# A nanobody against an Azoarcus anti-anti-sigma factor

The target is an anti-anti-sigma factor from Azoarcus, a member of a family that helps regulate bacterial transcription. The site considered here comprises a strand, a neighbouring helix and adjoining loops. The binder is a 125-residue nanobody.

Target sequence: MSHPADTDQPDAEDRLRVALTGDVDIYAAETLKAQLLDQLLRTRVLELDLAEVSLIDTAGMQILVLLKRTAEREGRELRLSQHSATAAEAIQFLGLGPFFGDPLPIQPQWT

Starting nanobody: QVQLVESGGGSVQAGGSLRLSCAASGYTYTSGLFGWFRQAPGKEREGVAALYGVDGKTYYADSVKGRFTVSLDNAKNTVYLQMNSLKPEDTALYYCAATSRIFTDPNINPPMDYWGQGTQVTVSA

Structure prediction before any mutation:
């Protein structure tokens, strides 16, 4: 029987990549806060893949802001990546690009 | 490498109970969504129950609600499915599944990243 703990890559402790699917909004806020904070505190770098985010409202954005501030306070890193058009637009609209510090994708080239 | 191993299947008469176990390695149940699925011969695989490990929030198919209970034992890194009041219609191959993906409104049948090999449950009339 293999013993995965002996051969696992350290990404579970150094870097974790998590895909977020659906609407990041007031209705999902408590679940998102609980899940994302738990994952943030398990790793040095948490990368959130936003490719399948269909909507971000103000409450959802506040969760992402909370994550970023918590990462900085705890000496960890939050990275956002693969932004859907909707996610990129929400961040740009609120002027939060510099706050998160992640490159937004080259202007969405949706055809 | 994530591995999920189911156990606890078997044969039982209608009205009986069984408890399925799903032991994980290479994966911490507190950081993801876990589900039990089943597939009867000739039918599509369907979701039965799901649980988020971090807050214990659970979801059940209407056909099993009130009869089945999903739970997590963090110390053993094991998810359970307690199945009570079993019916012949519950006969199926039962699978444990997991994903680290976060669904803001998970349904009972979300796409999963990791699957066990399955354990057979047979309920005779």
């Amino acid at each position: 029987m293999s013993h995965p703990a002996d051969t696992d890559q350290p990404d579970a402790e150094d870097r974790l990549r998590v895909a977020l699917t659906g609407d990041v909004d007031i209705y999902a806020a408590e679940t998102l806060k609980a899940q994302l904070l738990d994952q943030l505190l398990r790793t040095r770098v948490l990368e959130l893949d936003l490719a399948e985010v269909s909507l971000i409202d103000t409450a959802g954005m506040q969760i992402l802001v909370l994550l970023k501030r918590t990462a900085e306070r705890e000496g960890r890193e939050l990275r956002l990546s693969q932004h859907s058009a909707t996610a990129a637009e929400a961040i740009q609209f609120l002027g939060l690009g510099p706050f998160f510090g992640d490159p937004l994708p080259i202007q969405p080239q949706w055809t | 490498q994530v591995q999920l191993v189911e156990s606890g299947g078997g044969s039982v008469q209608a009205g009986g109970s069984l408890r399925l176990s799903c032991a994980a390695s290479g994966y911490t149940y507190t950081s993801g969504l876990f589900g039990w699925f089943r597939q009867a011969p000739g039918k599509e695989r369907e979701g039965v129950a799901a649980l988020y490990g971090v807050d214990g929030k659970t979801y059940y198919a209407d056909s099993v609600k009130g009869r089945f209970t999903v739970s997590l034992d963090n110390a053993k890194n094991t998810v359970y499915l307690q199945m009570n009041s079993l019916k012949p219609e519950d006969t199926a191959l039962y699978y444990c599944a997991a994903t680290s993906r976060i669904f803001t409104d998970p349904n009972i049948n979300p796409p999963m990243d990791y699957w066990g090999q399955g354990t057979q449950v047979t309920v005779s009339a």

Residues are numbered sequentially along each chain, not by an antibody scheme. All structures are computer models, and all effects on binding are predictions drawn from them rather than measurements.

The target's strand runs from Leu16 to Leu20, a loop continues through Asp23, and the helix includes Ala28 to Arg42. At the outset, the nanobody's CDR3 lies along the strand and loop, while CDR1 and CDR2 meet the helix. Each round is compared with the parent, the best design up to that point.

## Round 1: S100V

S100V is predicted to be damaging. Ser100 of CDR3 only grazes the target's Val18 and Gln39. Valine might seem a natural partner for Val18, but the variant has no reliable binding geometry, so the contacts offer no explanation.

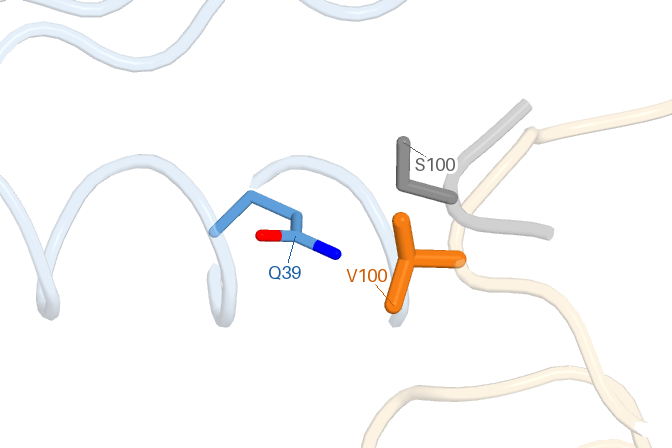
S100V beside target Gln39, with the old side chain gray, the new one orange and target residues blue. Throughout, dashed lines are the polar contacts of just the one model drawn; some don't hold up in repeat predictions, and the text doesn't count them.

## Round 2: F34Y and G53S

Together, F34Y and G53S are predicted to be tolerated, with no clear gain. Both add a hydroxyl group, in CDR1 and CDR2 respectively, but neither position holds a steady contact with the target before or after. The parent stays.

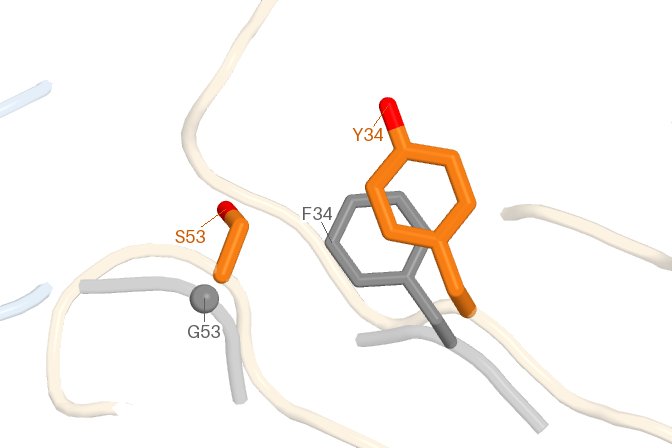
F34Y and G53S, with no target residue near enough to draw.

## Round 3: Y52Q and V54Y

The pair Y52Q and V54Y is predicted to be damaging. In the parent's CDR2, Tyr52 rests on the target's Gln35, and Val54 fits against its Ala34, Gln35 and Asp38. The variant finds no dependable placement. Losing one ring or crowding the helix with another could be responsible.

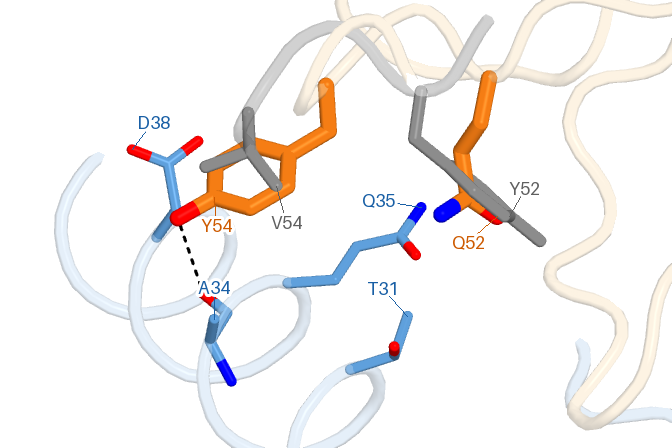
V54Y and Y52Q with target Thr31, Ala34, Gln35 and Asp38.

## Round 4: S100F and I102Q

Combining S100F with I102Q is predicted to be severely damaging. The binder's Ile102 sits between the target's strand and helix, against Val18, Leu20, Gln35 and Leu36, while its backbone hydrogen-bonds to that of Ala19 and Thr21. No convincing complex forms. A polar amide probably suits this greasy pocket poorly, though the bulk of Phe100 may contribute.

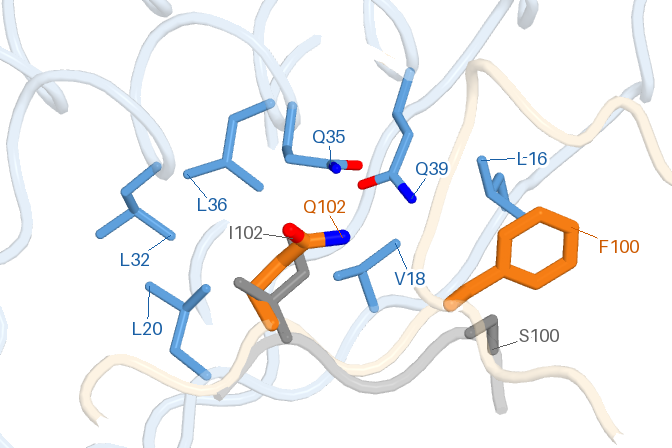
I102Q and S100F with target residues including Val18, Leu20, Leu36 and Gln39.

## Round 5: G32N, V54Y and I102A

G32N, V54Y and I102A are jointly predicted to be damaging. Two side chains grow beside the target's helix, where the binder's Gly32 brushes Gln35 and Val54 is already packed. Ala102 would leave much of the pocket empty. The model is too uncertain to apportion blame.

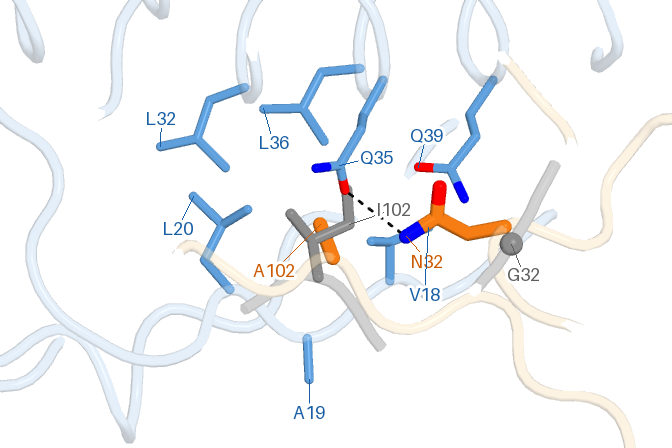
I102A and G32N with target residues including Val18, Leu20, Gln35 and Leu36.

## Round 6: G53S, S100V and R101N

The combination of G53S, S100V and R101N is predicted to be strongly advantageous. Val100 now nestles against the target's Leu16 and Val18, and its backbone hydrogen-bonds to Gln35 and Gln39. Asn101 keeps arginine's contact with target Ala19 and adds a hydrogen bond to its backbone, as suits a short amide beside a strand. Ser53 makes no steady contact, while the binder's Ser31 gains a bond to target Asp38.

S100V alone was unfavorable, so its effect evidently depends on context, and no single mutation can take the credit. All three enter the new parent.

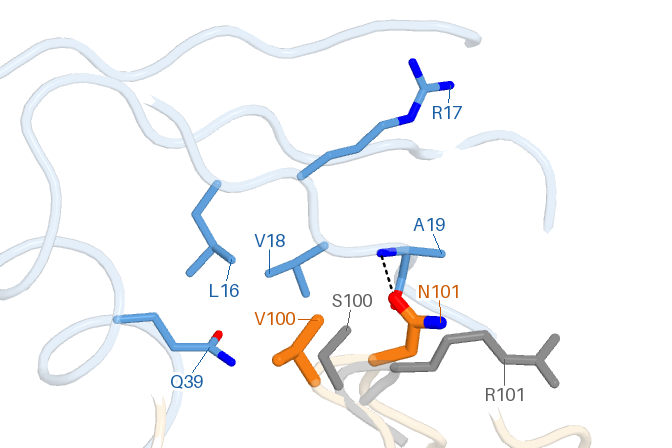
S100V and R101N with target Leu16, Arg17, Val18, Ala19 and Gln39.

## Round 7: V100T

V100T is predicted to be tolerated, leaving binding about unchanged. Threonine keeps the backbone bond to target Gln39 but gives up the bond to Gln35 and the packing on Leu16 and Val18. Those contacts therefore seem dispensable, and valine's similar shape may matter more. Val100 is retained.

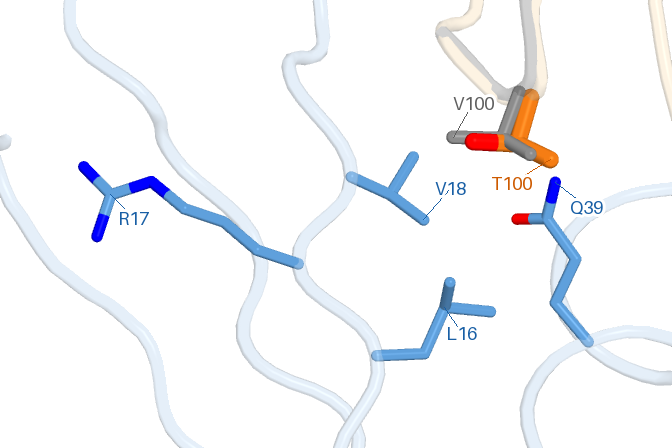
V100T with target Leu16, Arg17, Val18 and Gln39.

## Round 8: N101Y

On its own, N101Y is predicted to be severely damaging. It removes the amide beside the backbone of target Ala19, and the nanobody no longer docks convincingly. A rigid ring presumably cannot reproduce that short-range hydrogen bond.

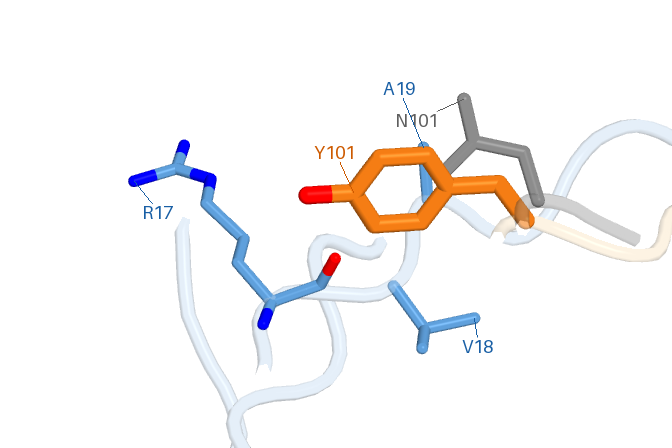
N101Y, overlaid on the parent's pose, with target Arg17, Val18 and Ala19.

## Round 9: I102N

The single mutation I102N is likewise predicted to be severely damaging. In this parent, Ile102 touches the target's Leu32 as well as Val18, Leu20, Gln35 and Leu36. With asparagine, no reliable complex emerges. The likely cause is lost hydrophobic packing, together with the cost of burying a polar group.

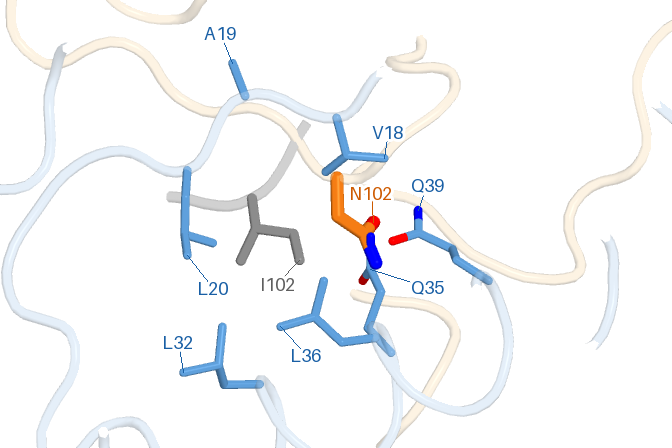
I102N, overlaid on the parent's pose, with target residues including Val18, Leu20, Leu32 and Leu36.

## Round 10: F34Y

Now made alone, F34Y is predicted to be advantageous and is carried forward. Neither ring at binder position 34 steadily touches the target, so the contacts do not explain the gain. Its neutral showing alongside G53S in round 2 again suggests that background matters.

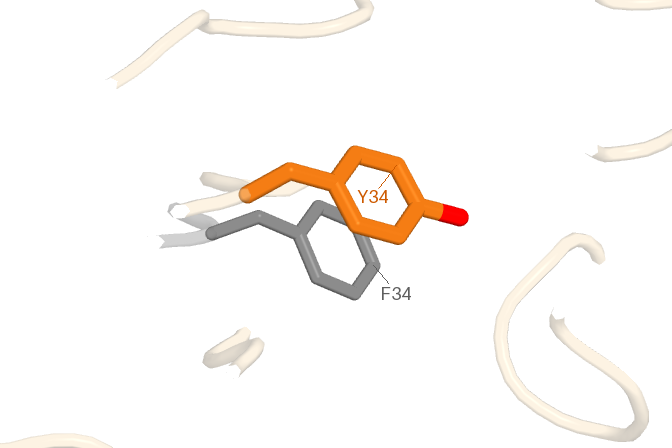
F34Y, with no target residue within drawing range.

## Round 11: S31R, I102Q and Y114H

S31R, I102Q and Y114H together are predicted to be severely damaging, and leave no trustworthy pose. The binder's Ser31 had been hydrogen-bonded to the target's Asp38 and Gln39, whereas Tyr114 had no steady contact. Polarity at position 102 is the chief suspect, given round 9, but it is not isolated here.

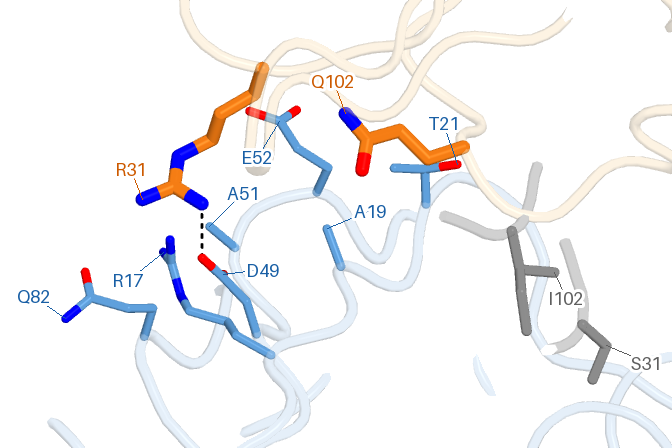
I102Q and S31R with target residues including Arg17, Ala19, Thr21 and Asp49.

## Round 12: N101Y and F103I

Pairing N101Y with F103I is predicted to be severely damaging. The parent's Asn101 bonds to target Ala19, and Phe103 lies on target Thr21; the variant has no well-defined placement. N101Y alone did comparable harm, so little can be learned about Ile103.

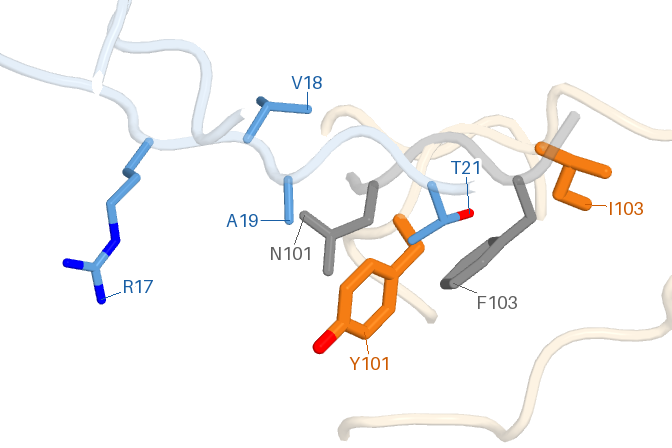
N101Y and F103I with target Arg17, Val18, Ala19 and Thr21.

## Round 13: G32S and D55S

G32S with D55S is predicted to be advantageous. The binder's Gly32 had only skimmed target Gln35, and Asp55 had touched and hydrogen-bonded to target Thr31. The nanobody now shifts, and both new serines bond to Gln35 through their backbones, joined by the side chain of Ser53. In CDR1, Tyr29 gains packing on target Arg42, and Thr30 takes over from Ser31 in making a backbone bond to target Gln39.

The small residues plausibly let both loops settle around the amide of Gln35, which can both donate and accept hydrogen bonds. Both mutations join the parent.

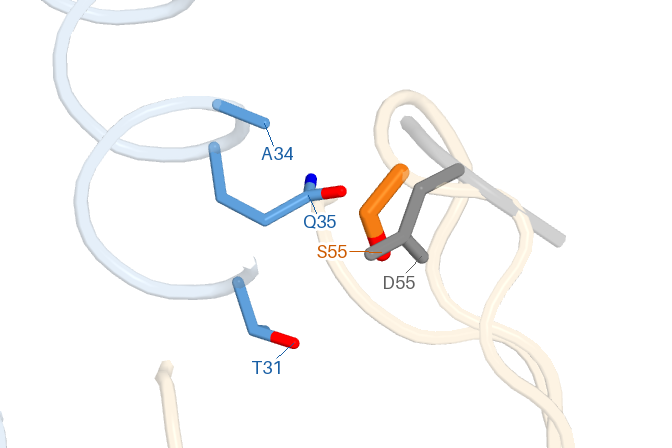
D55S with target Thr31, Ala34 and Gln35.

## Round 14: Y29W, Y52T and S55Y

The set Y29W, Y52T and S55Y is predicted to be damaging. Trp29 still lies against target Arg42, but Thr52 loses tyrosine's packing on target Thr31 and Gln35. Tyr55 trades the backbone bond to Gln35 for packing on the target's Glu30 and Thr31. The new contacts apparently do not repay the looser hold on Gln35.

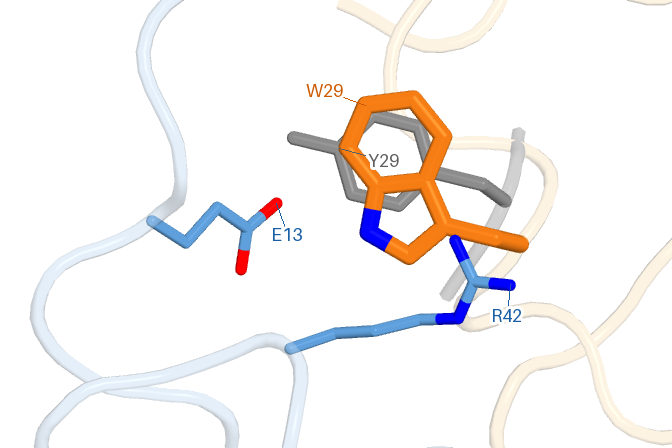
Y29W with target Glu13 and Arg42.

## Round 15: V54W, I102D and D105R

V54W, I102D and D105R in combination are predicted to be severely damaging. Arg105 could in principle relieve repulsion between the binder's Asp105 and the target's Asp23. However, Asp102 brings charge to the hydrophobic pocket, and Trp54 adds bulk where valine fits against the helix. With no credible complex, any benefit from the charge reversal stays unknown.

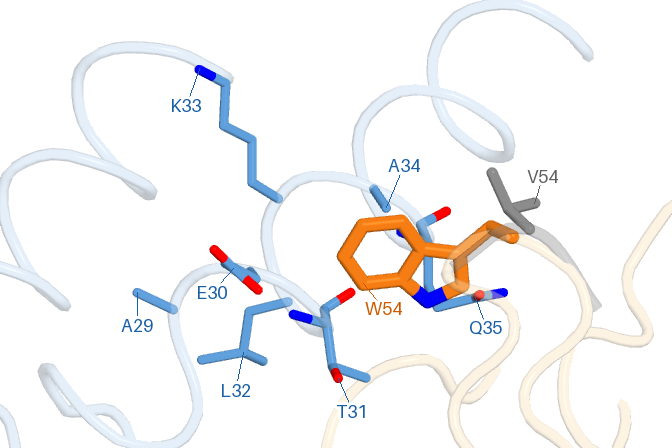
V54W, overlaid on the parent's pose, with the target's helix from Ala29 to Gln35.

## Round 16: Y52W, S55N and V100P

Together, Y52W, S55N and V100P are predicted to be severely damaging, with no settled binding geometry. The first two enlarge residues that contact target Gln35. Proline, which lacks an amide hydrogen and restricts the chain, may disturb the backbone bond from position 100 to target Gln39. Their effects cannot be separated.

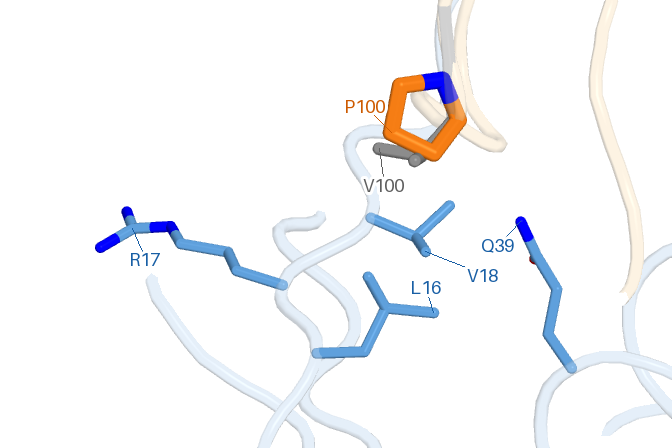
V100P, overlaid on the parent's pose, with target Leu16, Arg17, Val18 and Gln39.

## Round 17: Y27F, V54L and I102V

The chemically conservative Y27F, V54L and I102V are predicted to be severely damaging. Phe27 loses a marginal contact with target Glu13, and Leu54 preserves valine's contacts. Val102 keeps its backbone bonds and still touches target Leu20, but no longer packs against Val18, Gln35 or Leu36. The binder's Ser32 also loses its bond to Gln35. An underfilled pocket is the likeliest explanation, although I102V is not tested alone.

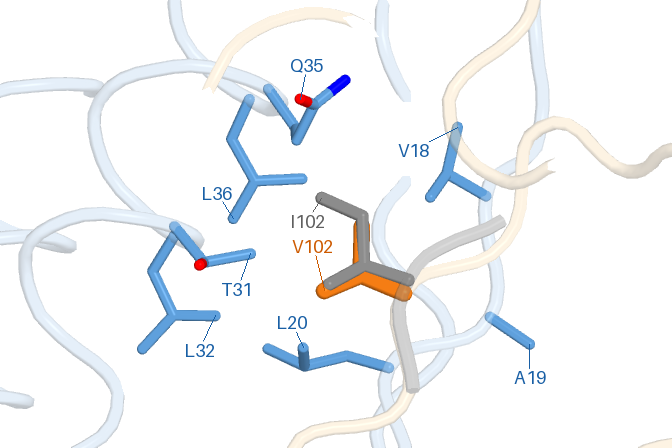
I102V with target residues including Val18, Leu20, Gln35 and Leu36.

## Round 18: N101T

N101T is predicted to be severely damaging. Threonine still touches target Ala19 but misses the hydrogen bond to its backbone. The losses spread: the binder's Ser32 releases Gln35, and Val100 releases Leu16 and Gln39. Asparagine's bond thus appears to help position the wider interface.

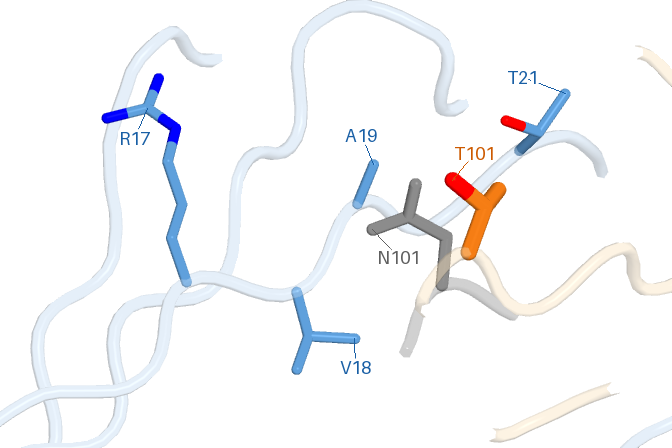
N101T with target Arg17, Val18, Ala19 and Thr21.

## The resulting design

The best design is the parent from round 13, carrying G32S, F34Y, G53S, D55S, S100V and R101N. It is predicted to bind far better than the starting nanobody, and its interface is modelled with confidence.

Final nanobody: QVQLVESGGGSVQAGGSLRLSCAASGYTYTSSLYGWFRQAPGKEREGVAALYSVSGKTYYADSVKGRFTVSLDNAKNTVYLQMNSLKPEDTALYYCAATVNIFTDPNINPPMDYWGQGTQVTVSA

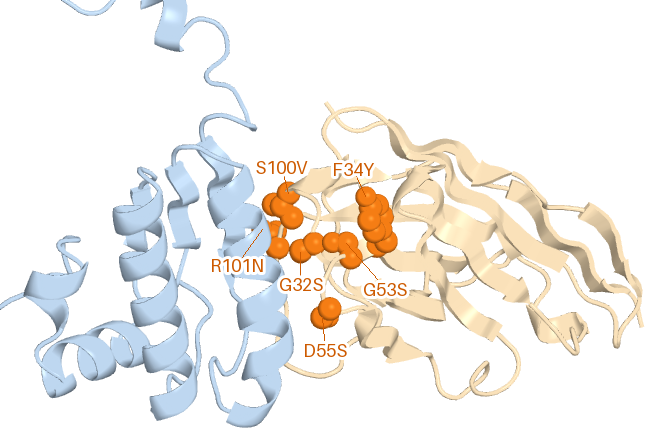
The final complex, with the target pale blue, the binder pale orange and side chains that differ from the start as orange spheres.

## What the predictions favor

The predictions favor a CDR3 that pairs its backbone with the target's Ala19 and Thr21, through Ile102 and Thr104. Binder position 102 wants a hydrophobic side chain that fills the space among the target's Val18, Leu20 and Leu36; every variant with a smaller, polar or charged residue there fares worse. Position 101 favors asparagine, which reaches the backbone of target Ala19, over threonine or tyrosine. Alongside it, position 100 accepts valine or threonine. Phe103 and Thr104 cover the target's loop, though neither is tested alone.

On the helix, the models favor hydrogen bonds around target Gln35 from small residues at binder positions 32, 53 and 55, with Tyr52 and Val54 supplying packing. The binder's Tyr29 rests on target Arg42, and Tyr34 helps without steady contact. Bulkier CDR2 residues and proline at position 100 are best treated with caution, although the evidence against them comes only from combined mutations.